# Mutating a nanobody against an archaeal protein-L-isoaspartate O-methyltransferase

Target, protein-L-isoaspartate O-methyltransferase: MDFSKQRKELVQAMVSSGALKSKPIIDAFLKVRREEFFLENMKNLSYIDSAFPIGYGQTISQPSTIAAMLELLDAKPSQKVLEVGAGSGYVLALLSEIVGKNGRVIGIERVPELAKRANHTLKNLGYKNIDVVLSDGSKGLKNEAPFDRILVSAACPKVPDELIKQLAPGGRIVAPVGSRWMQQMQVIEKDLQGNTKSFFAPGYFVFVPLVCD

Starting nanobody, numbered sequentially along the chain: QVQLVESGGGSVQAGGSLRLSCAASGSTSGVYMMGWFRQAPGKEREGVAALNILDGTTYYADSVKGRFTVSLDNAKNTVYLQMNSLKPEDTALYYCAALKKGRYSGTYGRVDAYWGQGTQVTVSA

Folding the sequences together gives this model.
């Protein structure tokens, strides 16, 4: 199985369709080995543009959906980024490539087994600026706040206020917001004075729900 | 293409009832969900109720639970929204939507939404 060829073909398809545009994000998708975040018996499916199960009712998200989210998020080199709903850790690896080794990437995962697996996978792949924290993602991570970028990889009816509080001035949140059966990506921006504004991006999605304890 | 034809909107006093209908036609292969959204002036479109047409599972916004019921007539390929105990805040343009999963999408991922033209519901105090 030539995963490197499949990865290049998937990236080209996403660029051709317009889902993937920005050079740093393209480079991240070309570099991160998505197959390493799959269950062993599913690795041959890893470059199909779809979401797949990773256990515990969770999925590794569809590549073109991730691309749309990362384009909206617009993370920059050296930034501090939070992902709520780390899952397999795949998106954290993409974010690490985008922000570079001088940046910081933190994932929150509520499922202990997934958090352990994601940390293990990321360390084995050589990522040194990523941590996956076992926590309730709706509360963010106060002791690491503020964050320049926050990505929410689970559906919510409204972005939790705590995440907005933890967003740095000039920062941005991207989250799938809406009903349980259909969401749109909401982009929330905080200006240098701390005021927020938001908009909904085109496109419709279904994500696993954000679960709070 | 999925064509959606809504009907049943109108004006009613608070406490009243209305029944909306949405008939689906055309290229309906792959539709797995039909439902209702609404948009009041100056507000974002919001989901009201939906039905998974494959297994019958229903979904409701909290603001309408216990008052609204979504149902399906398979023979007519028609989804209904029964709206009881209507309130002025239910005033909105109501849209029917049909959802198809995007290419290669399973349970989660991108979906394609097809929309009707909308039907006005006005609830007076």
């Amino acid at each position: 199985m030539d995963f490197s060829k499949q990865r290049k073909e998937l990236v080209q398809a996403m660029v051709s369709s317009g889902a993937l545009k920005s050079k740093p994000i393209i480079d991240a998708f070309l570099k991160v080995r998505r197959e390493e975040f799959f269950l062993e018996n599913m690795k041959n499916l890893s470059y199909i543009d779809s979401a797949f199960p990773i256990g515990y009712g969770q999925t590794i998200s569809q590549p073109s959906t991730i691309a749309a989210m990362l384009e909206l998020l617009d993370a920059k080199p050296s930034q501090k980024v939070l992902e709520v709903g780390a899952g397999s850790g795949y998106v954290l690896a993409l974010l690490s490539e985008i922000v570079g080794k001088n940046g910081r990437v933190i994932g929150i995962e509520r499922v202990p087994e997934l958090a352990k697996r994601a940390n293990h996978t990321l360390k084995n792949l050589g990522y040194k600026n990523i941590d996956v924290v076992l926590s309730d993602g709706s509360k963010g991570l106060k002791n690491e706040a503020p964050f320049d970028r926050i990505l929410v990889s689970a559906a919510c009816p409204k972005v939790p206020d705590e995440l907005i509080k933890q967003l740095a001035p000039g920062g941005r949140i991207v989250a799938p917001v809406g009903s349980r059966w259909m969401q749109q990506m909401q982009v929330i921006e905080k200006d240098l004075q701390g005021n927020t504004k938001s908009f909904f991006a085109p496109g419709y999605f279904v994500f696993v729900p954000l679960v709070c304890d | 293409q999925v064509q959606l034809v809504e009907s049943g909107g109108g004006s009613v006093q608070a406490g009243g009832s209305l029944r909306l209908s949405c008939a689906a036609s055309g290229s309906t292969s792959g539709v797995y969900m039909m439902g209702w959204f609404r948009q009041a002036p100056g507000k974002e479109r919001e989901g009201v109720a939906a039905l998974n047409i494959l297994d019958g599972t229903t979904y409701y916004a909290d603001s309408v639970k216990g008052r609204f019921t979504v149902s399906l007539d398979n023979a007519k390929n028609t989804v209904y929204l029964q709206m009881n105990s209507l309130k002025p805040e239910d005033t909105a343009l109501y849209y029917c939507a049909a959802l198809k999963k995007g290419r290669y999408s399973g349970t989660y991922g991108r979906v394609d939404a097809y929309w009707g033209q909308g039907t006005q519901v006005t609830v007076s105090a």

All structures and binding effects here were computed and would need confirmation by experiment.

## Step 1

The starting nanobody, the first reference, received two CDR3 mutations: leucine 99 to isoleucine and glycine 109 to histidine. Leu99 had rested against target Met182, and Gly109 had formed a backbone-to-backbone hydrogen bond with target Val206.

The variant was expected to bind far less tightly. No reliable complex emerged, perhaps because a backbone held so close to a target strand left little room for histidine.

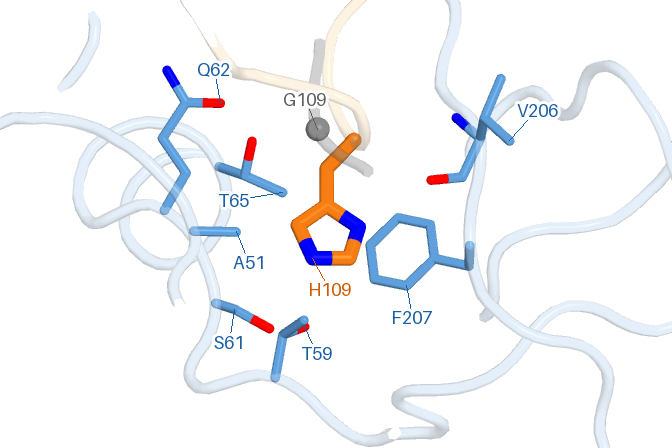
Glycine 109 to histidine near target Gln62, Thr65 and Val206, with the old residue gray, the new orange and the target blue. The close-ups each come from a single predicted structure, whose polar contacts are dashed; the text goes by what most predictions agree on, which may be fewer bonds.

## Step 2

Glycine 106 to isoleucine accompanied glycine 109 to alanine. Gly106, also in CDR3, had only grazed target Ser50, while Gly109 bonded to Val206.

Predicted association was much poorer, with no dependable pose. Both mutations removed glycine's backbone freedom, so either could have disturbed the loop.

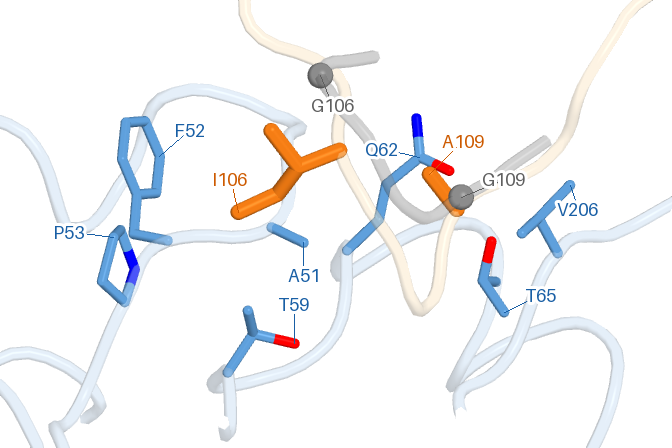
Glycine 109 to alanine and glycine 106 to isoleucine, with target Ala51, Phe52 and Val206.

## Step 3

This step combined serine 105 to leucine with glycine 106 to leucine. Both residues had brushed target Ser50, and Ser105 also Gln62.

The computed effect on binding was a reduction. Leu105 found no lasting partner, although Leu106 met target Ala51 and Phe52, and binder Val111 reached Val206. Greasy side chains may have suited this partly polar patch poorly.

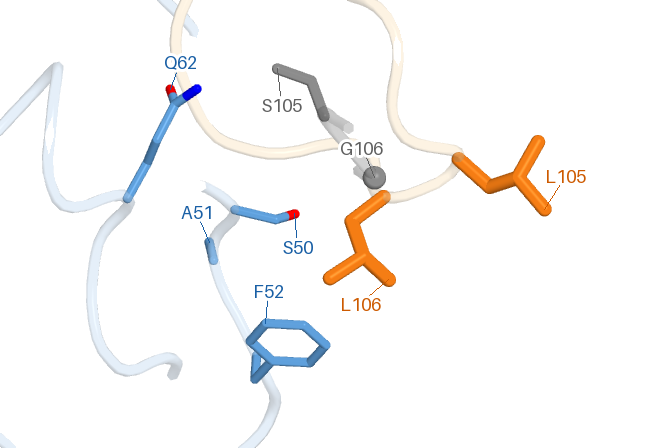
Serine 105 to leucine and glycine 106 to leucine, with target Ser50, Ala51, Phe52 and Gln62.

## Step 4

Next came tyrosine 108 to tryptophan and valine 111 to isoleucine, both in CDR3. Tyr108 had nestled against target Thr59, Val206, Phe207 and Val208. Val111 had leaned on target Tyr204 and paired with its backbone.

The mutations weakened predicted binding. Yet Trp108 kept the same partners, and Ile111 preserved its predecessor's contacts while adding Met182, Phe205 and Val206. The contacts did not explain the loss.

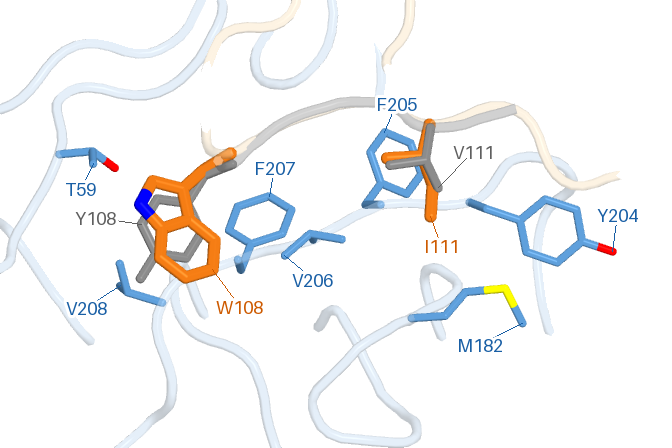
Tyrosine 108 to tryptophan and valine 111 to isoleucine, with target Thr59, Met182 and Tyr204 through Val208.

## Step 5

Alanine 50 to threonine, in CDR2, joined serine 105 to histidine. Ala50 had sat against target Trp181, and Ser105 had skimmed Ser50 and Gln62.

The prediction pointed to a large loss in affinity. No credible pose remained to show whether either larger side chain crowded its neighbors.

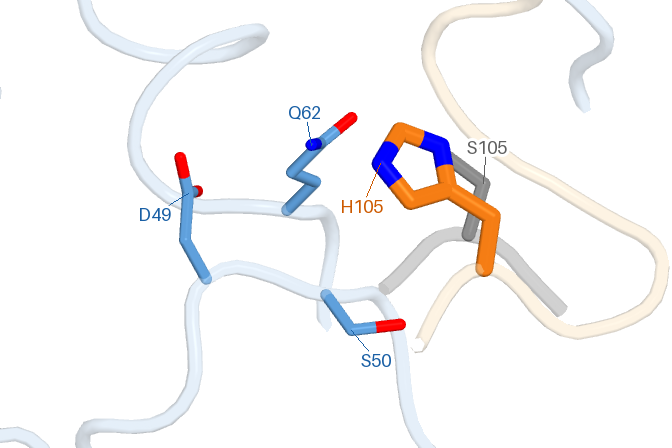
Serine 105 to histidine, with target Asp49, Ser50 and Gln62.

## Step 6

The mutations were tyrosine 104 to proline and valine 111 to aspartate. Tyr104, in CDR3, had touched target Ile48 and hydrogen-bonded to Ser50 through its own backbone. Val111 had lain along target Tyr204.

Much looser binding was expected, and the model settled on no complex. Proline restricts the backbone, and aspartate is costly to bury among hydrophobic residues, so both were plausible causes.

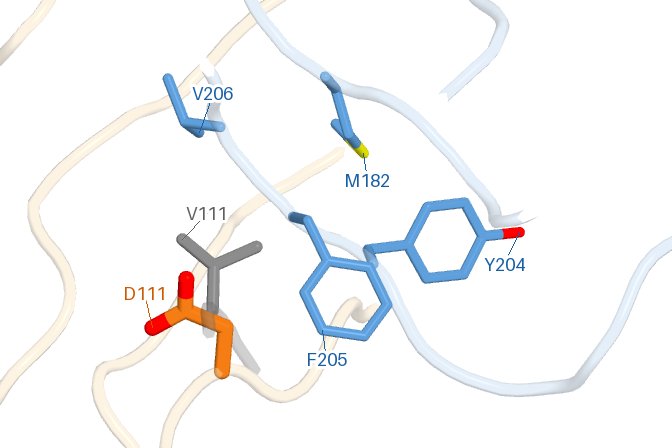
Valine 111 to aspartate, with target Met182, Tyr204, Phe205 and Val206.

## Step 7

Tyrosine 104 to leucine was paired with arginine 110 to tyrosine. Tyr104 had contacted target Ile48 and Ser50. Arg110, in CDR3, had lain on target Phe205, its backbone bonded to Gln62.

The variant was predicted to associate far less readily. Leu104 kept the Ser50 bond but lost Ile48, while Tyr110 retained both partners and added a backbone bond to helical Thr65. These small shifts hardly accounted for the drop.

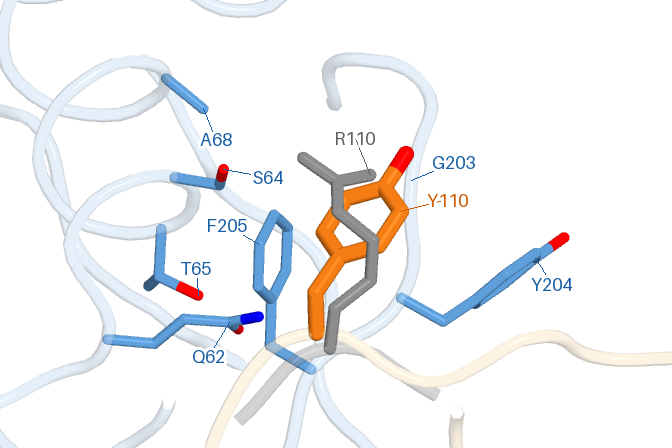
Arginine 110 to tyrosine, with target Gln62, Thr65 and Phe205.

## Step 8

This step made tyrosine 104 to tryptophan and arginine 110 to leucine, where the originals had met target Ile48 and Ser50, and Gln62 and Phe205, respectively.

The computed effect was a steep reduction in binding, without a trustworthy pose. Arginine's long chain and charged tip may have suited this mixed aromatic and polar site, though position 104 had changed too.

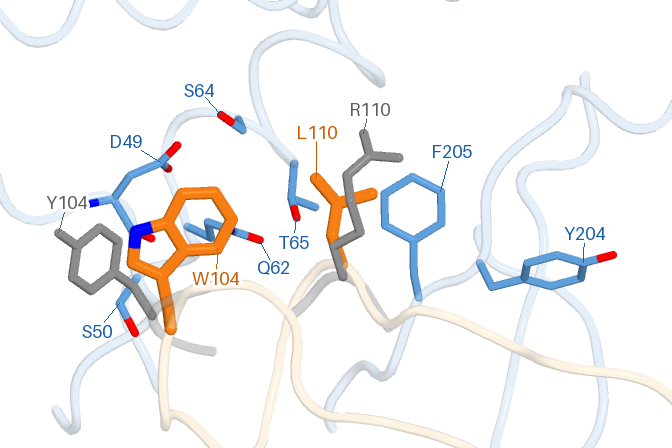
Arginine 110 to leucine and tyrosine 104 to tryptophan, with target Ser50, Gln62 and Phe205.

## Step 9

Leucine 99 to tyrosine came with tyrosine 108 to phenylalanine. Leu99 had touched target Met182, and Tyr108 the patch around Phe207.

Modelled binding weakened sharply, and no placement was convincing. Added bulk at 99 or the missing hydroxyl at 108 could have been responsible.

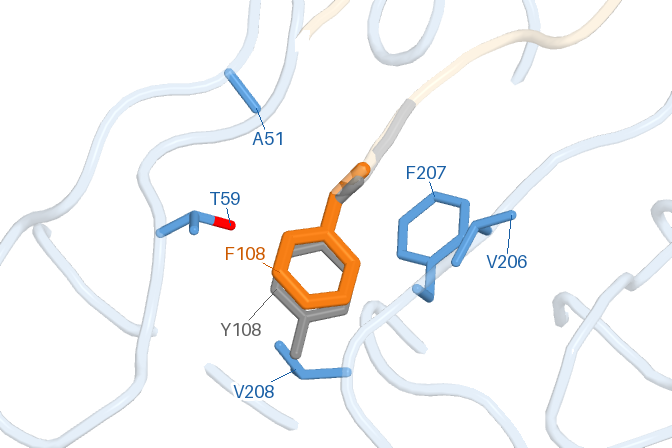
Tyrosine 108 to phenylalanine, with target Thr59, Val206, Phe207 and Val208.

## Step 10

Serine 105 to glutamate accompanied tyrosine 108 to tryptophan. Ser105 had lightly met target Ser50 and Gln62, while Tyr108 covered Thr59 and Val206 through Val208.

The calculation suggested a major loss in affinity and gave no reliable pose. Trp108 had still docked in step 4, casting some suspicion on Glu105, whose charge might have been repelled by target Asp49.

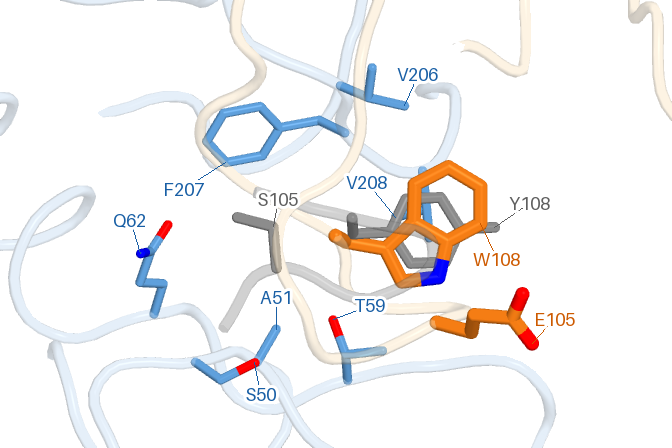
Tyrosine 108 to tryptophan and serine 105 to glutamate, with target Ser50, Gln62 and Phe207.

## Step 11

Tyrosine 59 to asparagine, in CDR2, joined glycine 109 to serine. Tyr59 had pressed against target Trp181, and Gly109 had paired with Val206.

The binder was expected to hold far less tightly, and its position was unresolved. Losing a ring beside Trp181 or crowding position 109 could each have contributed.

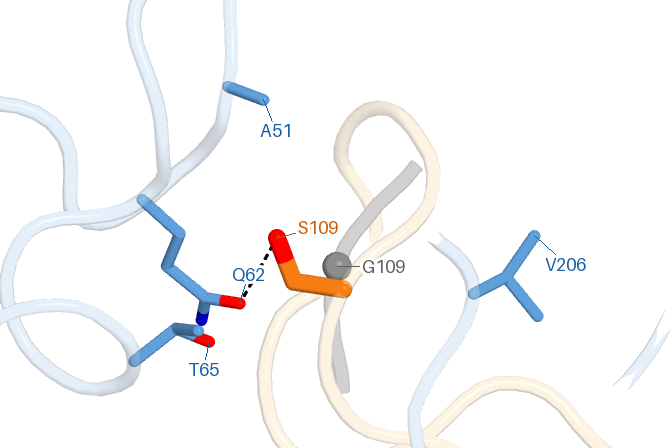
Glycine 109 to serine, with target Gln62, Thr65 and Val206.

## Step 12

This step combined leucine 99 to glutamine with glycine 106 to glutamate. Leu99 had rested on target Met182, and Gly106 had scarcely reached Ser50.

The variant was predicted to associate more readily and became the reference. Gln99 stayed against Met182 and hydrogen-bonded to the backbone of target Trp181, while Glu106 bonded to Ser50. Binder Val111 and Ala113 gained contact with Met182, although Tyr104 lost its Ser50 bond. Flexible side chains with polar tips probably satisfied groups that the earlier substitutions had not, but their separate contributions were unknown.

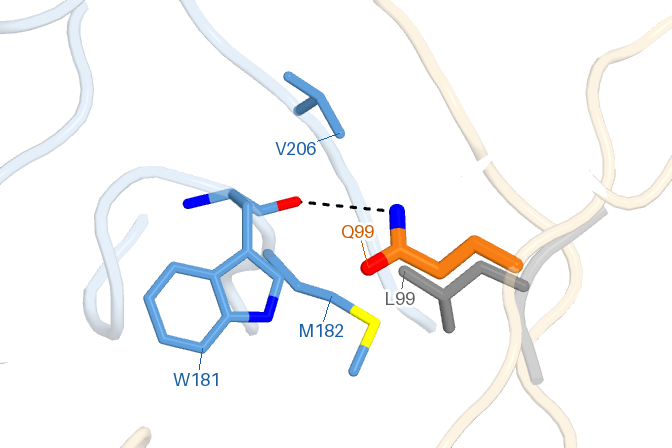
Leucine 99 to glutamine, with target Trp181, Met182 and Val206.

## Step 13

The new reference received tyrosine 32 to tryptophan, in CDR1, and arginine 110 to serine. Tyr32 had just brushed target Val206, and Arg110 had engaged Gln62 and Phe205.

The computed effect was a large reduction in binding, with no dependable complex. Like both earlier replacements at 110, serine removed a positive charge, which may have mattered.

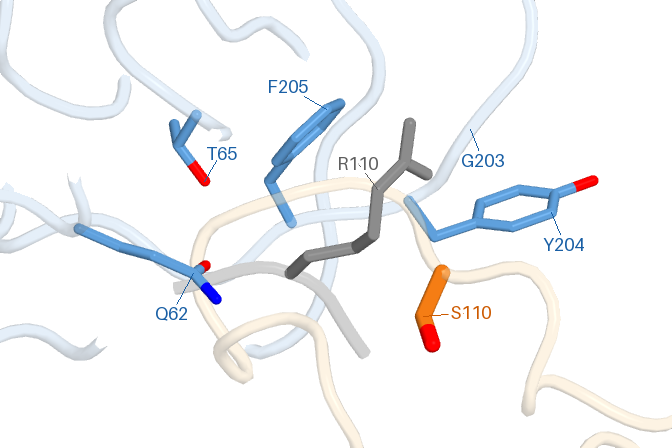
Arginine 110 to serine, laid onto the earlier design's pose, with target Gln62, Thr65 and Phe205.

## Step 14

Tyrosine 32 to phenylalanine and tyrosine 108 to phenylalanine each removed a hydroxyl. Tyr32 had grazed target Val206, and Tyr108 had covered the Phe207 patch.

Together they greatly weakened predicted binding. Phe32 made no steady contact, but Phe108 kept all its partners, leaving the size of the loss unexplained.

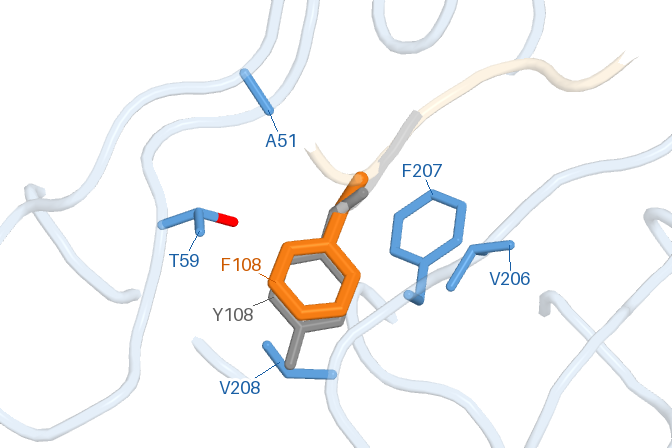
Tyrosine 108 to phenylalanine, with target Thr59, Val206, Phe207 and Val208.

## Step 15

Tyrosine 108 to phenylalanine was combined with glycine 109 to serine. These neighbors had both engaged target Val206, through packing and backbone bonding respectively.

A large loss in affinity was predicted, again without a credible pose. Every side chain tried at 109 had coincided with this result, suggesting a need for glycine, although none was tested alone.

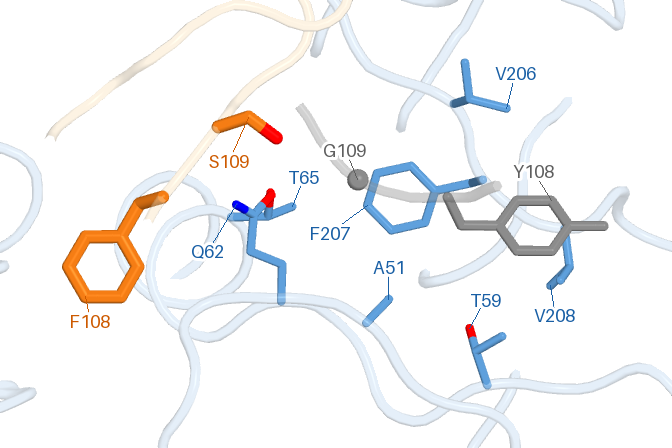
Tyrosine 108 to phenylalanine and glycine 109 to serine, laid onto the earlier design's pose, with target Thr59, Val206 and Phe207.

## Step 16

Tyrosine 104 to arginine accompanied glutamate 106 to asparagine. In the reference, Tyr104 had touched target Ile48, and Glu106 had bonded to Ser50.

The variant was expected to bind more tightly and became the reference. Arg104 gave up Ile48 but restored the backbone bond to Ser50. Asn106 bonded instead to the backbone of target Ala51, and binder Val111 gained contact with Phe205. A more positive loop may have suited nearby target Asp49, though no salt bridge appeared and neither mutation was isolated.

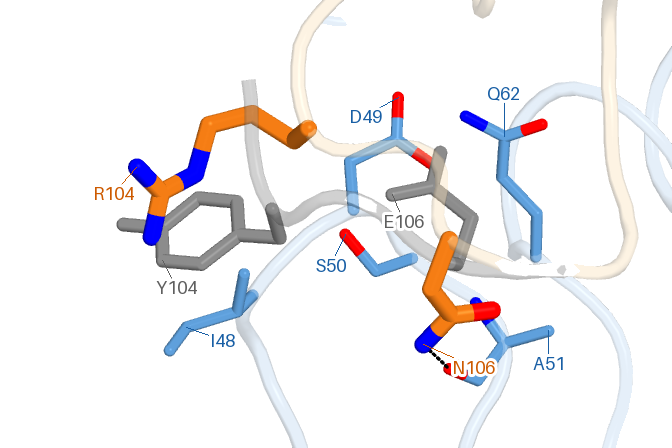
Tyrosine 104 to arginine and glutamate 106 to asparagine, with target Ile48, Asp49, Ser50 and Ala51.

## What the predictions favored

The best design came from step 16. It carried Gln99, Arg104 and Asn106, had a confidently modelled interface, and was predicted to bind far better than the start.

Final nanobody: QVQLVESGGGSVQAGGSLRLSCAASGSTSGVYMMGWFRQAPGKEREGVAALNILDGTTYYADSVKGRFTVSLDNAKNTVYLQMNSLKPEDTALYYCAAQKKGRRSNTYGRVDAYWGQGTQVTVSA

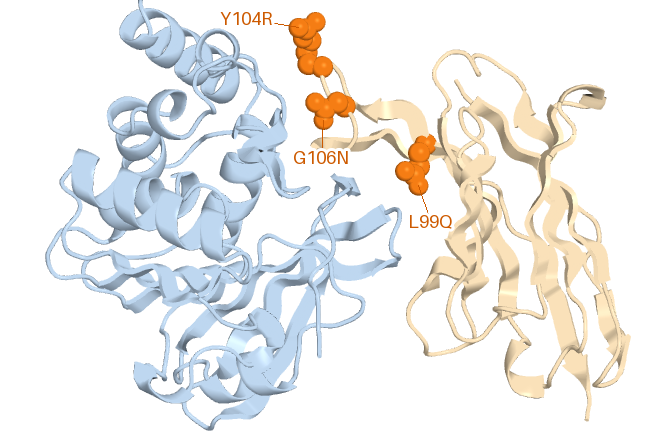
The whole final complex, with the target pale blue, the binder pale orange and the side chains that differ from the start as orange spheres.

The predictions favored keeping CDR3 paired with the target strand from Tyr204 to Val206, through binder Gly109 and Val111, with Tyr108 covering the Phe207 patch and Arg110 against Phe205. Target Trp181, Met182 and Tyr204 were met by hydrophobic and aromatic side chains, including binder Met33, Phe37, Ala50, Tyr59, Ala113 and Trp115.

Gains came with polar side chains: glutamine at 99 reaching the Trp181 backbone, a hydrogen-bonding residue at 106 facing the Ser50–Ala51 loop, and arginine at 104. With the caution that all mutations came in pairs, the predictions argued against hydrophobic replacements at 104 and 106, enlarging Ser105, and altering positions 108 through 111.